The target was a bacterial UspA domain-containing protein.

Target sequence: MPWKKILVPVKGTAVDPDVVRLAITIGKPSKAQITAIHVIEVRWNLALDAVLEDELDRGEELLANAAKVGEQAGGTLLTELLQAREAAAAIVDTARAQGTDLILLGMPYRTRLGKVYVGRTVQDVYVTAPCSVLAYRQEEPK

Starting minibinder sequence: MKWITHEEALELLKKKGAYIQAYRARDKRTGEIRILAFLLSKEEAESEEWRELLKDINEDLFEILEPIESN

All structures and all effects of mutations described here were computational predictions, not measurements.

In the first round, A37T+L61E was predicted to weaken binding severely relative to the starting design, which remained the incumbent. Binder A37, on strand 2, had rested against target R137, while binder L61, on helix 3, had touched target R21 and L22. The variant could not be placed on the target with confidence. Glutamate may have been a poor neighbour for the nonpolar L22, or branched threonine may have fitted badly on the strand, but the two effects could not be separated.

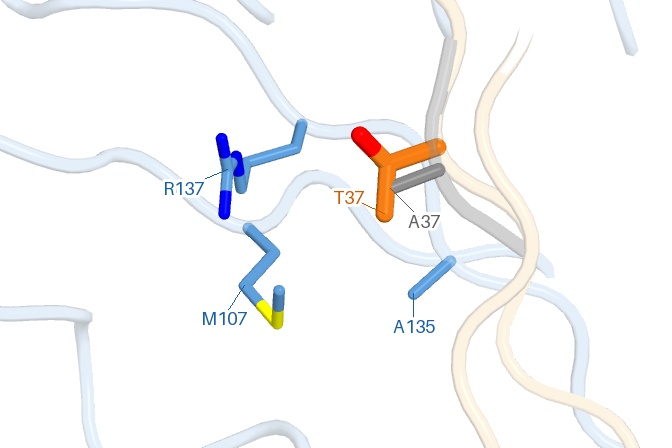
A37T laid onto the earlier design's pose, with the old side chain in gray, the new one in orange and target M107, A135 and R137 in blue. The close-ups each come from a single predicted structure, whose polar contacts are dashed; the discussion ignores those that don't recur across predictions.

In round two, I57M+L61F probably impaired binding. Both original side chains had reached from binder helix 3 to target L22, and no reliable binding arrangement emerged once they were replaced. Since methionine and phenylalanine are also hydrophobic, shape may have mattered at one or both positions.

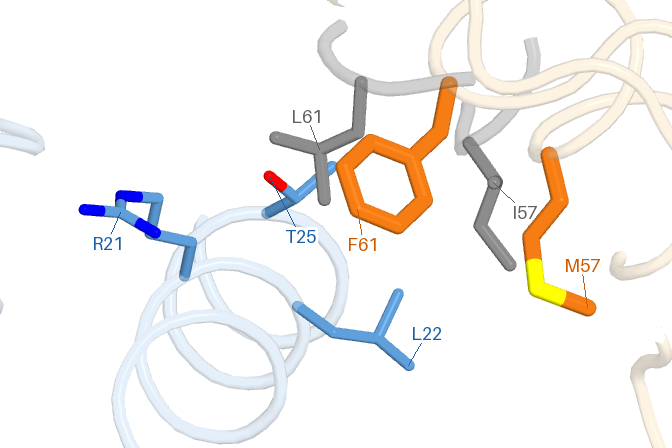
I57M+L61F beside target R21, L22 and T25.

Predicted affinity for the next variant, F38Y, went down sharply. Binder F38, on strand 2, had lain against target L134, whereas the tyrosine variant gave no trustworthy complex. The only addition was a hydroxyl group, which may have been costly to bury or too large for the space.

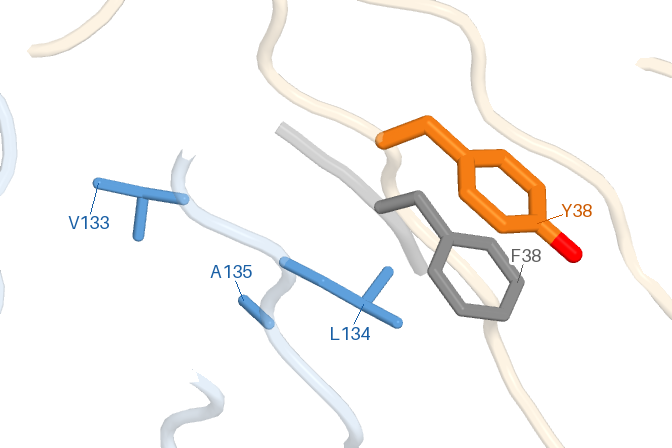
F38Y with target V133, L134 and A135.

Introduced into the incumbent, D60Y produced a loss in modelled binding. Binder D60, on helix 3, had touched target T25 and formed a salt bridge with target K28. The variant's placement was uncertain, but a neutral tyrosine could not have kept that charge pairing, a plausible reason for the loss.

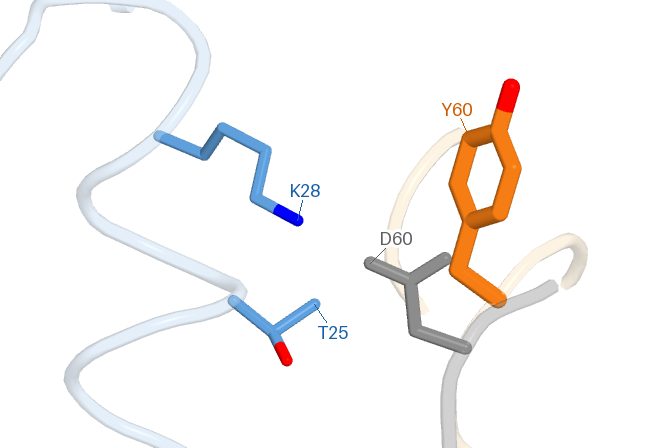
D60Y near target T25 and K28.

Round five put L39A on the binder: predicted binding was far above the incumbent's, and the mutation was carried forward. Binder L39, on strand 2, had contacted target A135. With alanine the binder shifted, and A39 lay against target V133 and made a backbone hydrogen bond with it. Binder K2 also exchanged its hydrogen bond to target R120 for one to Q123. The smaller side chain probably let the binder and target strands approach closely enough to pair here.

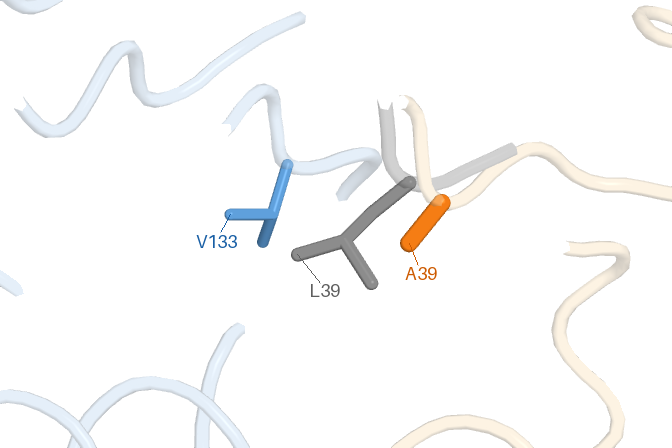
L39A and target V133, with the old binder laid onto the new pose.

In the computational screen, K2Y+L53Y was predicted to weaken binding greatly. Binder K2, in the N-terminal loop, had made the backbone hydrogen bond to target Q123, and binder L53, on helix 3, had nestled against target W3 and I26. No dependable structure was obtained for the variant. Tyrosine may have crowded that hydrophobic patch, although either mutation could have been responsible.

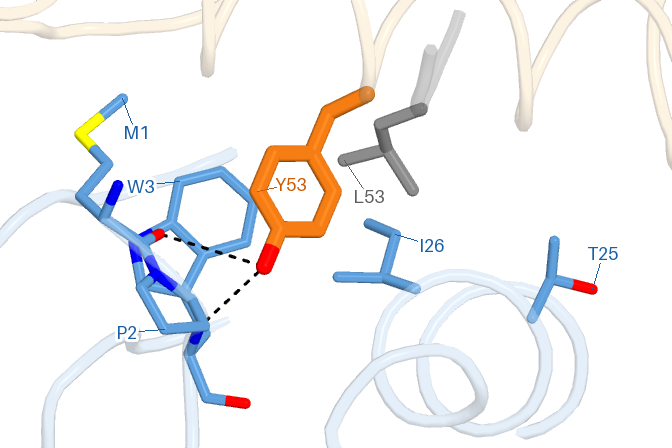
L53Y among target M1, P2, W3, T25 and I26.

L40P, in round seven, probably impaired binding severely. Binder L40, on strand 2, had touched target W3, and with proline the binder found no convincing position. Proline lacks a backbone amide hydrogen and restricts backbone angles, so it may have distorted the strand right beside the pairing made by binder A39.

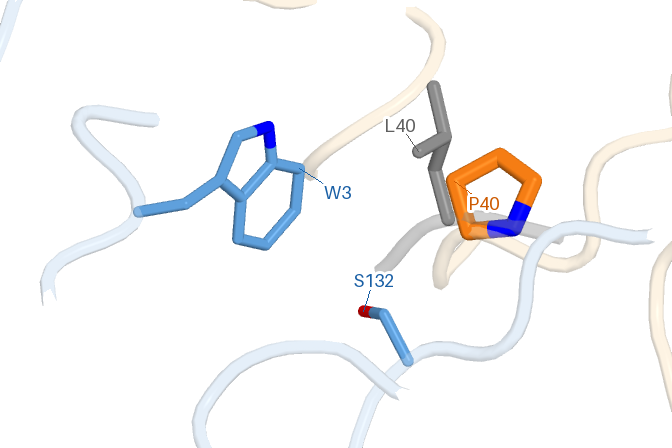
L40P with target W3 and S132.

Predicted affinity for the W50F variant went up, making L39A+W50F the incumbent. Binder W50, on helix 3, had contacted target M1 and W3, while F50 kept only M1. Elsewhere, binder R29 lost contact with target R21, and binder A39 its packing against target V133. The smaller ring may have fitted more easily, and separating the arginines may have eased repulsion, but the contacts did not clearly explain the gain.

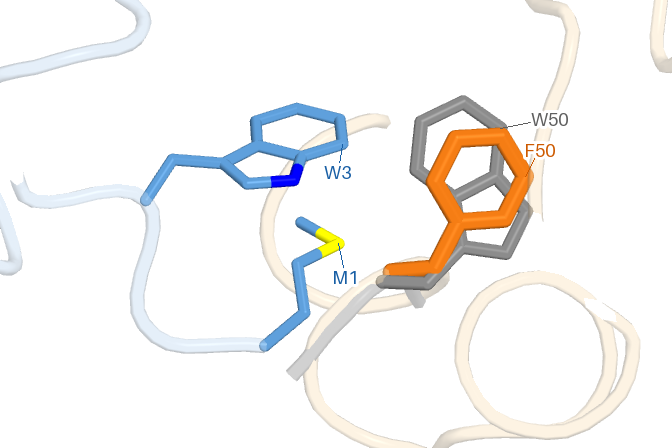
W50F beside target M1 and W3.

Introduced into this incumbent, L13W produced a large loss in computed binding. Binder L13, on helix 1, had leaned on target Y126. Tryptophan kept that contact and added a hydrogen bond to target Q123, but binder H6 lost its hydrogen bond to Y126 and its packing against target V118 and Y126. The bulky indole seemed to gain its own contacts at a neighbour's expense.

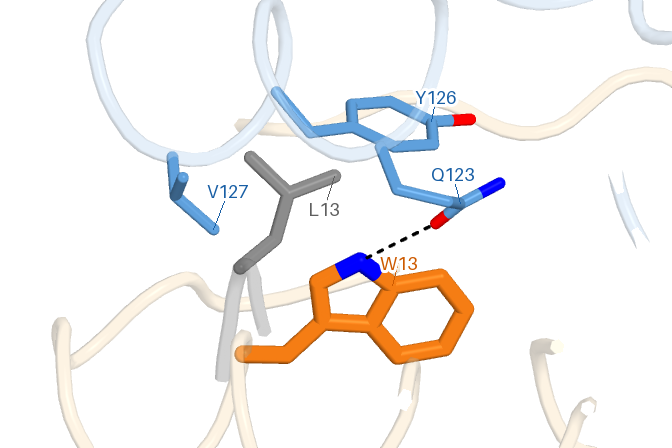
L13W with target Q123, Y126 and V127, the old binder laid onto the new pose.

Round ten put A37Y+L53I on the binder: predicted binding was up, and both mutations joined the incumbent. Binder Y37 kept alanine's backbone hydrogen bond with target A135, while its side chain settled against target A135 and R137 and hydrogen-bonded to R137. Tyrosine suits an arginine neighbour because it offers both a flat surface and a polar tip. Binder I53 touched target M1, W3 and I26, just as leucine had. The visible change was greater at position 37, but neither mutation was tested alone, so the credit belonged to the pair.

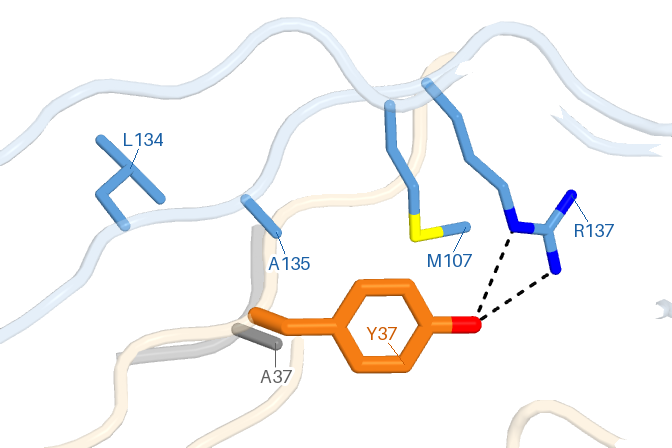
A37Y with target M107, L134, A135 and R137.

H6I was then predicted to weaken binding greatly. Binder H6, on helix 1, had sat among target M107, V116, V118 and Y126, hydrogen-bonding to that tyrosine. Isoleucine retained only the M107 contact and the backbone hydrogen bond with V116. Although largely hydrophobic, this site apparently favored a flat ring with a polar atom available for Y126.

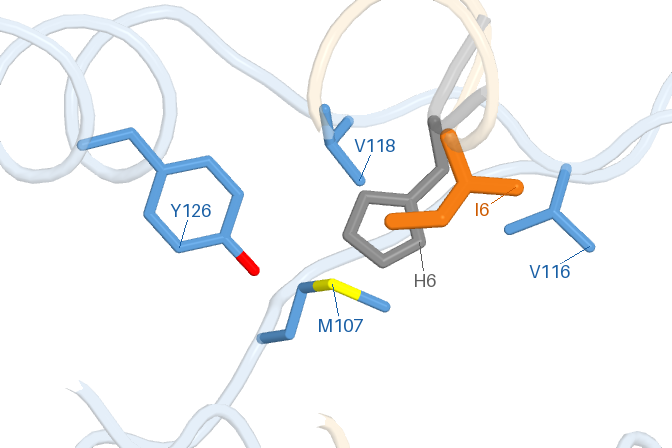
H6I among target M107, V116, V118 and Y126.

In round twelve, A39Q probably impaired binding. Glutamine preserved both the backbone hydrogen bond and the packing with target V133, although binder E44 lost contact with target W3. The local contacts offered little explanation. Taken with the earlier comparison of leucine and alanine, the result suggested that this strand position preferred a small side chain.

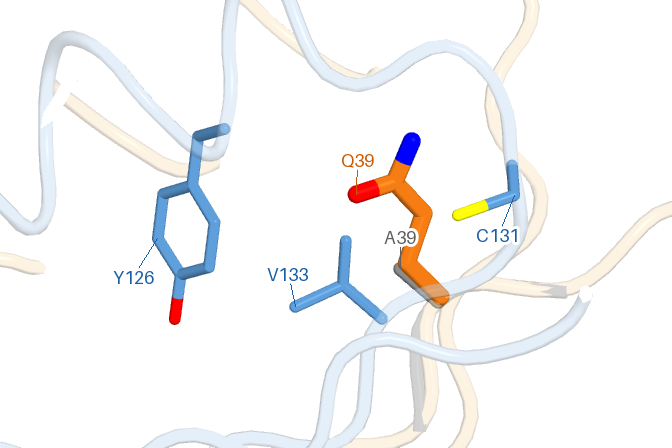
A39Q near target Y126, C131 and V133.

Predicted affinity for the F62M variant stayed about the same, and the incumbent was retained. Binder F62, on strand 3, had reached target D18, L22 and Y136, whereas methionine reached only Y136. The ring's additional contacts therefore seemed to contribute little.

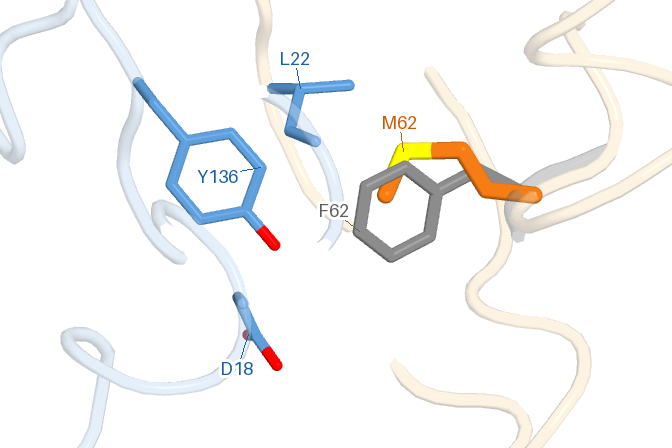
F62M with target D18, L22 and Y136.

Introduced into the incumbent, A9F produced a steep loss in modelled binding. Binder A9, on helix 1, had faced target Y126. Phenylalanine also reached target M107 and Q123, but the hydrogen bond from binder H6 to Y126 disappeared and the binder's N-terminal contacts rearranged. As with L13W, extra bulk probably disturbed the fit around the histidine.

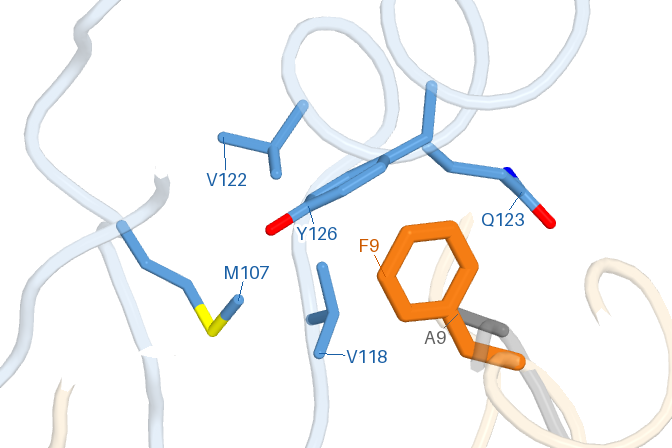
A9F among target M107, V118, V122, Q123 and Y126.

Round fifteen put L13Y on the binder: predicted binding was down against the incumbent. Tyrosine stayed on target Y126 and added a hydrogen bond to the backbone of target C131, so the contacts did not account for the decline. Both aromatic replacements at position 13 had now lost to leucine despite a new hydrogen bond, suggesting that a large ring suited the site poorly.

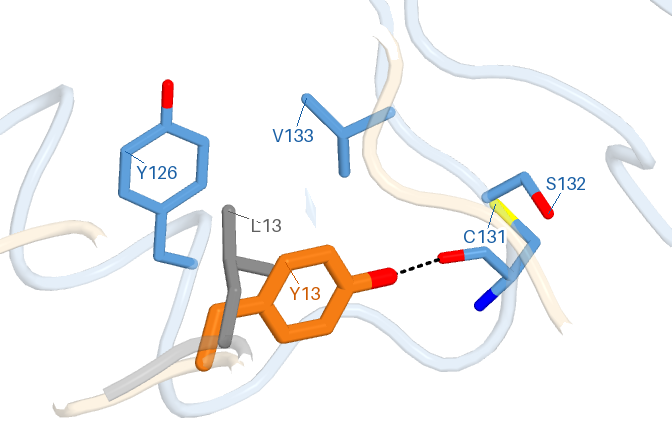
L13Y beside target Y126, C131, S132 and V133.

In the screen, F38V was predicted to weaken binding substantially. Binder F38 had spanned target W3 and L134, but the shorter valine reached only L134, and binder E44 also lost its packing against target W3. With tyrosine having fared badly too, the site appeared to need the reach of a ring without an added hydroxyl.

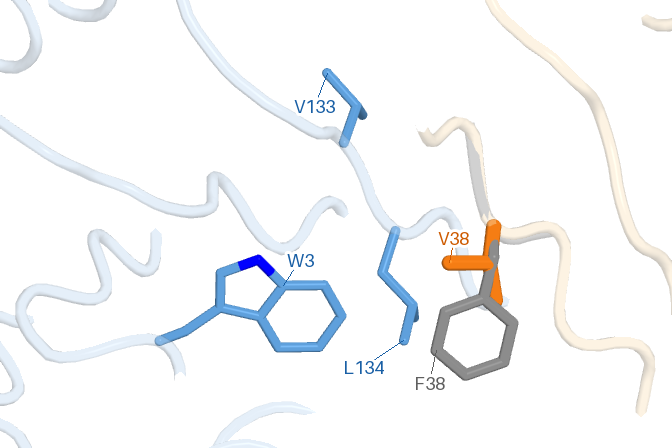
F38V with target W3, V133 and L134.

I4Y probably impaired binding severely. In the binder's N-terminal loop, tyrosine kept isoleucine's backbone hydrogen bond with target V118 and its contact with target Q123. Its neighbours fared worse: binder K2 lost its hydrogen bond to Q123, binder W3 left target Y109, and binder T5 left target K115. Accommodating the ring may have displaced the surrounding loop.

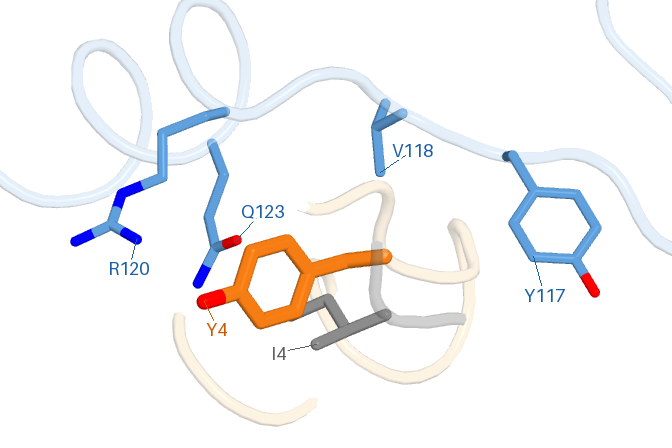
I4Y near target Y117, V118, R120 and Q123.

The best design overall was L39A+W50F+A37Y+L53I, which had a confidently modelled interface and was predicted to bind far better than the start.

Final sequence: MKWITHEEALELLKKKGAYIQAYRARDKRTGEIRILYFALSKEEAESEEFREILKDINEDLFEILEPIESN

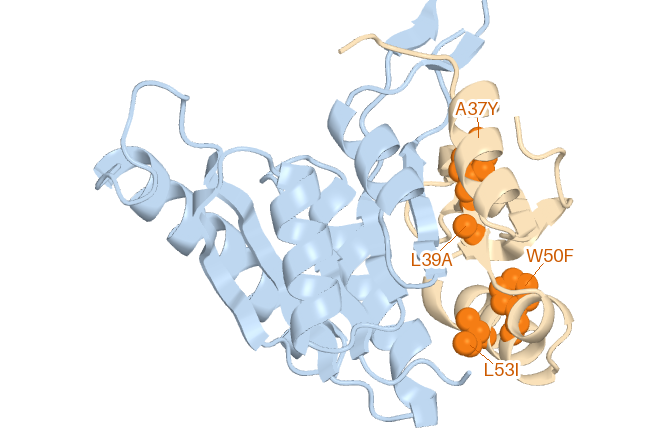
The whole final complex, with the target in pale blue, the binder in pale orange and side chains that differ from the start as orange spheres.

The predictions favored a binder whose strand 2 paired along target V133 to E139, through backbone hydrogen bonds from binder positions 33, 35, 37 and 39. This strand did best with a small alanine at 39 and phenylalanine at 38, spanning target W3 and L134. Tyrosine at 37, against target R137, was favored in combination with isoleucine at 53. On binder helix 3, the preferred set was phenylalanine at 50, aliphatic side chains at 53, 57 and 61 over target W3, I26 and L22, and aspartate at 60 opposite target K28. Near the binder's N-terminus, the predictions favored isoleucine at 4 and a hydrogen-bonding histidine at 6, with alanine at 9 and leucine at 13 completing the fit around target Y126.

They argued against large rings at binder positions 4, 9 and 13, longer side chains at 39, proline at 40, a shortened or hydroxylated side chain at 38, and giving up the polar interactions at 6 and 60. Added contacts were a poor guide on their own, particularly when the new side chain cost its neighbours theirs.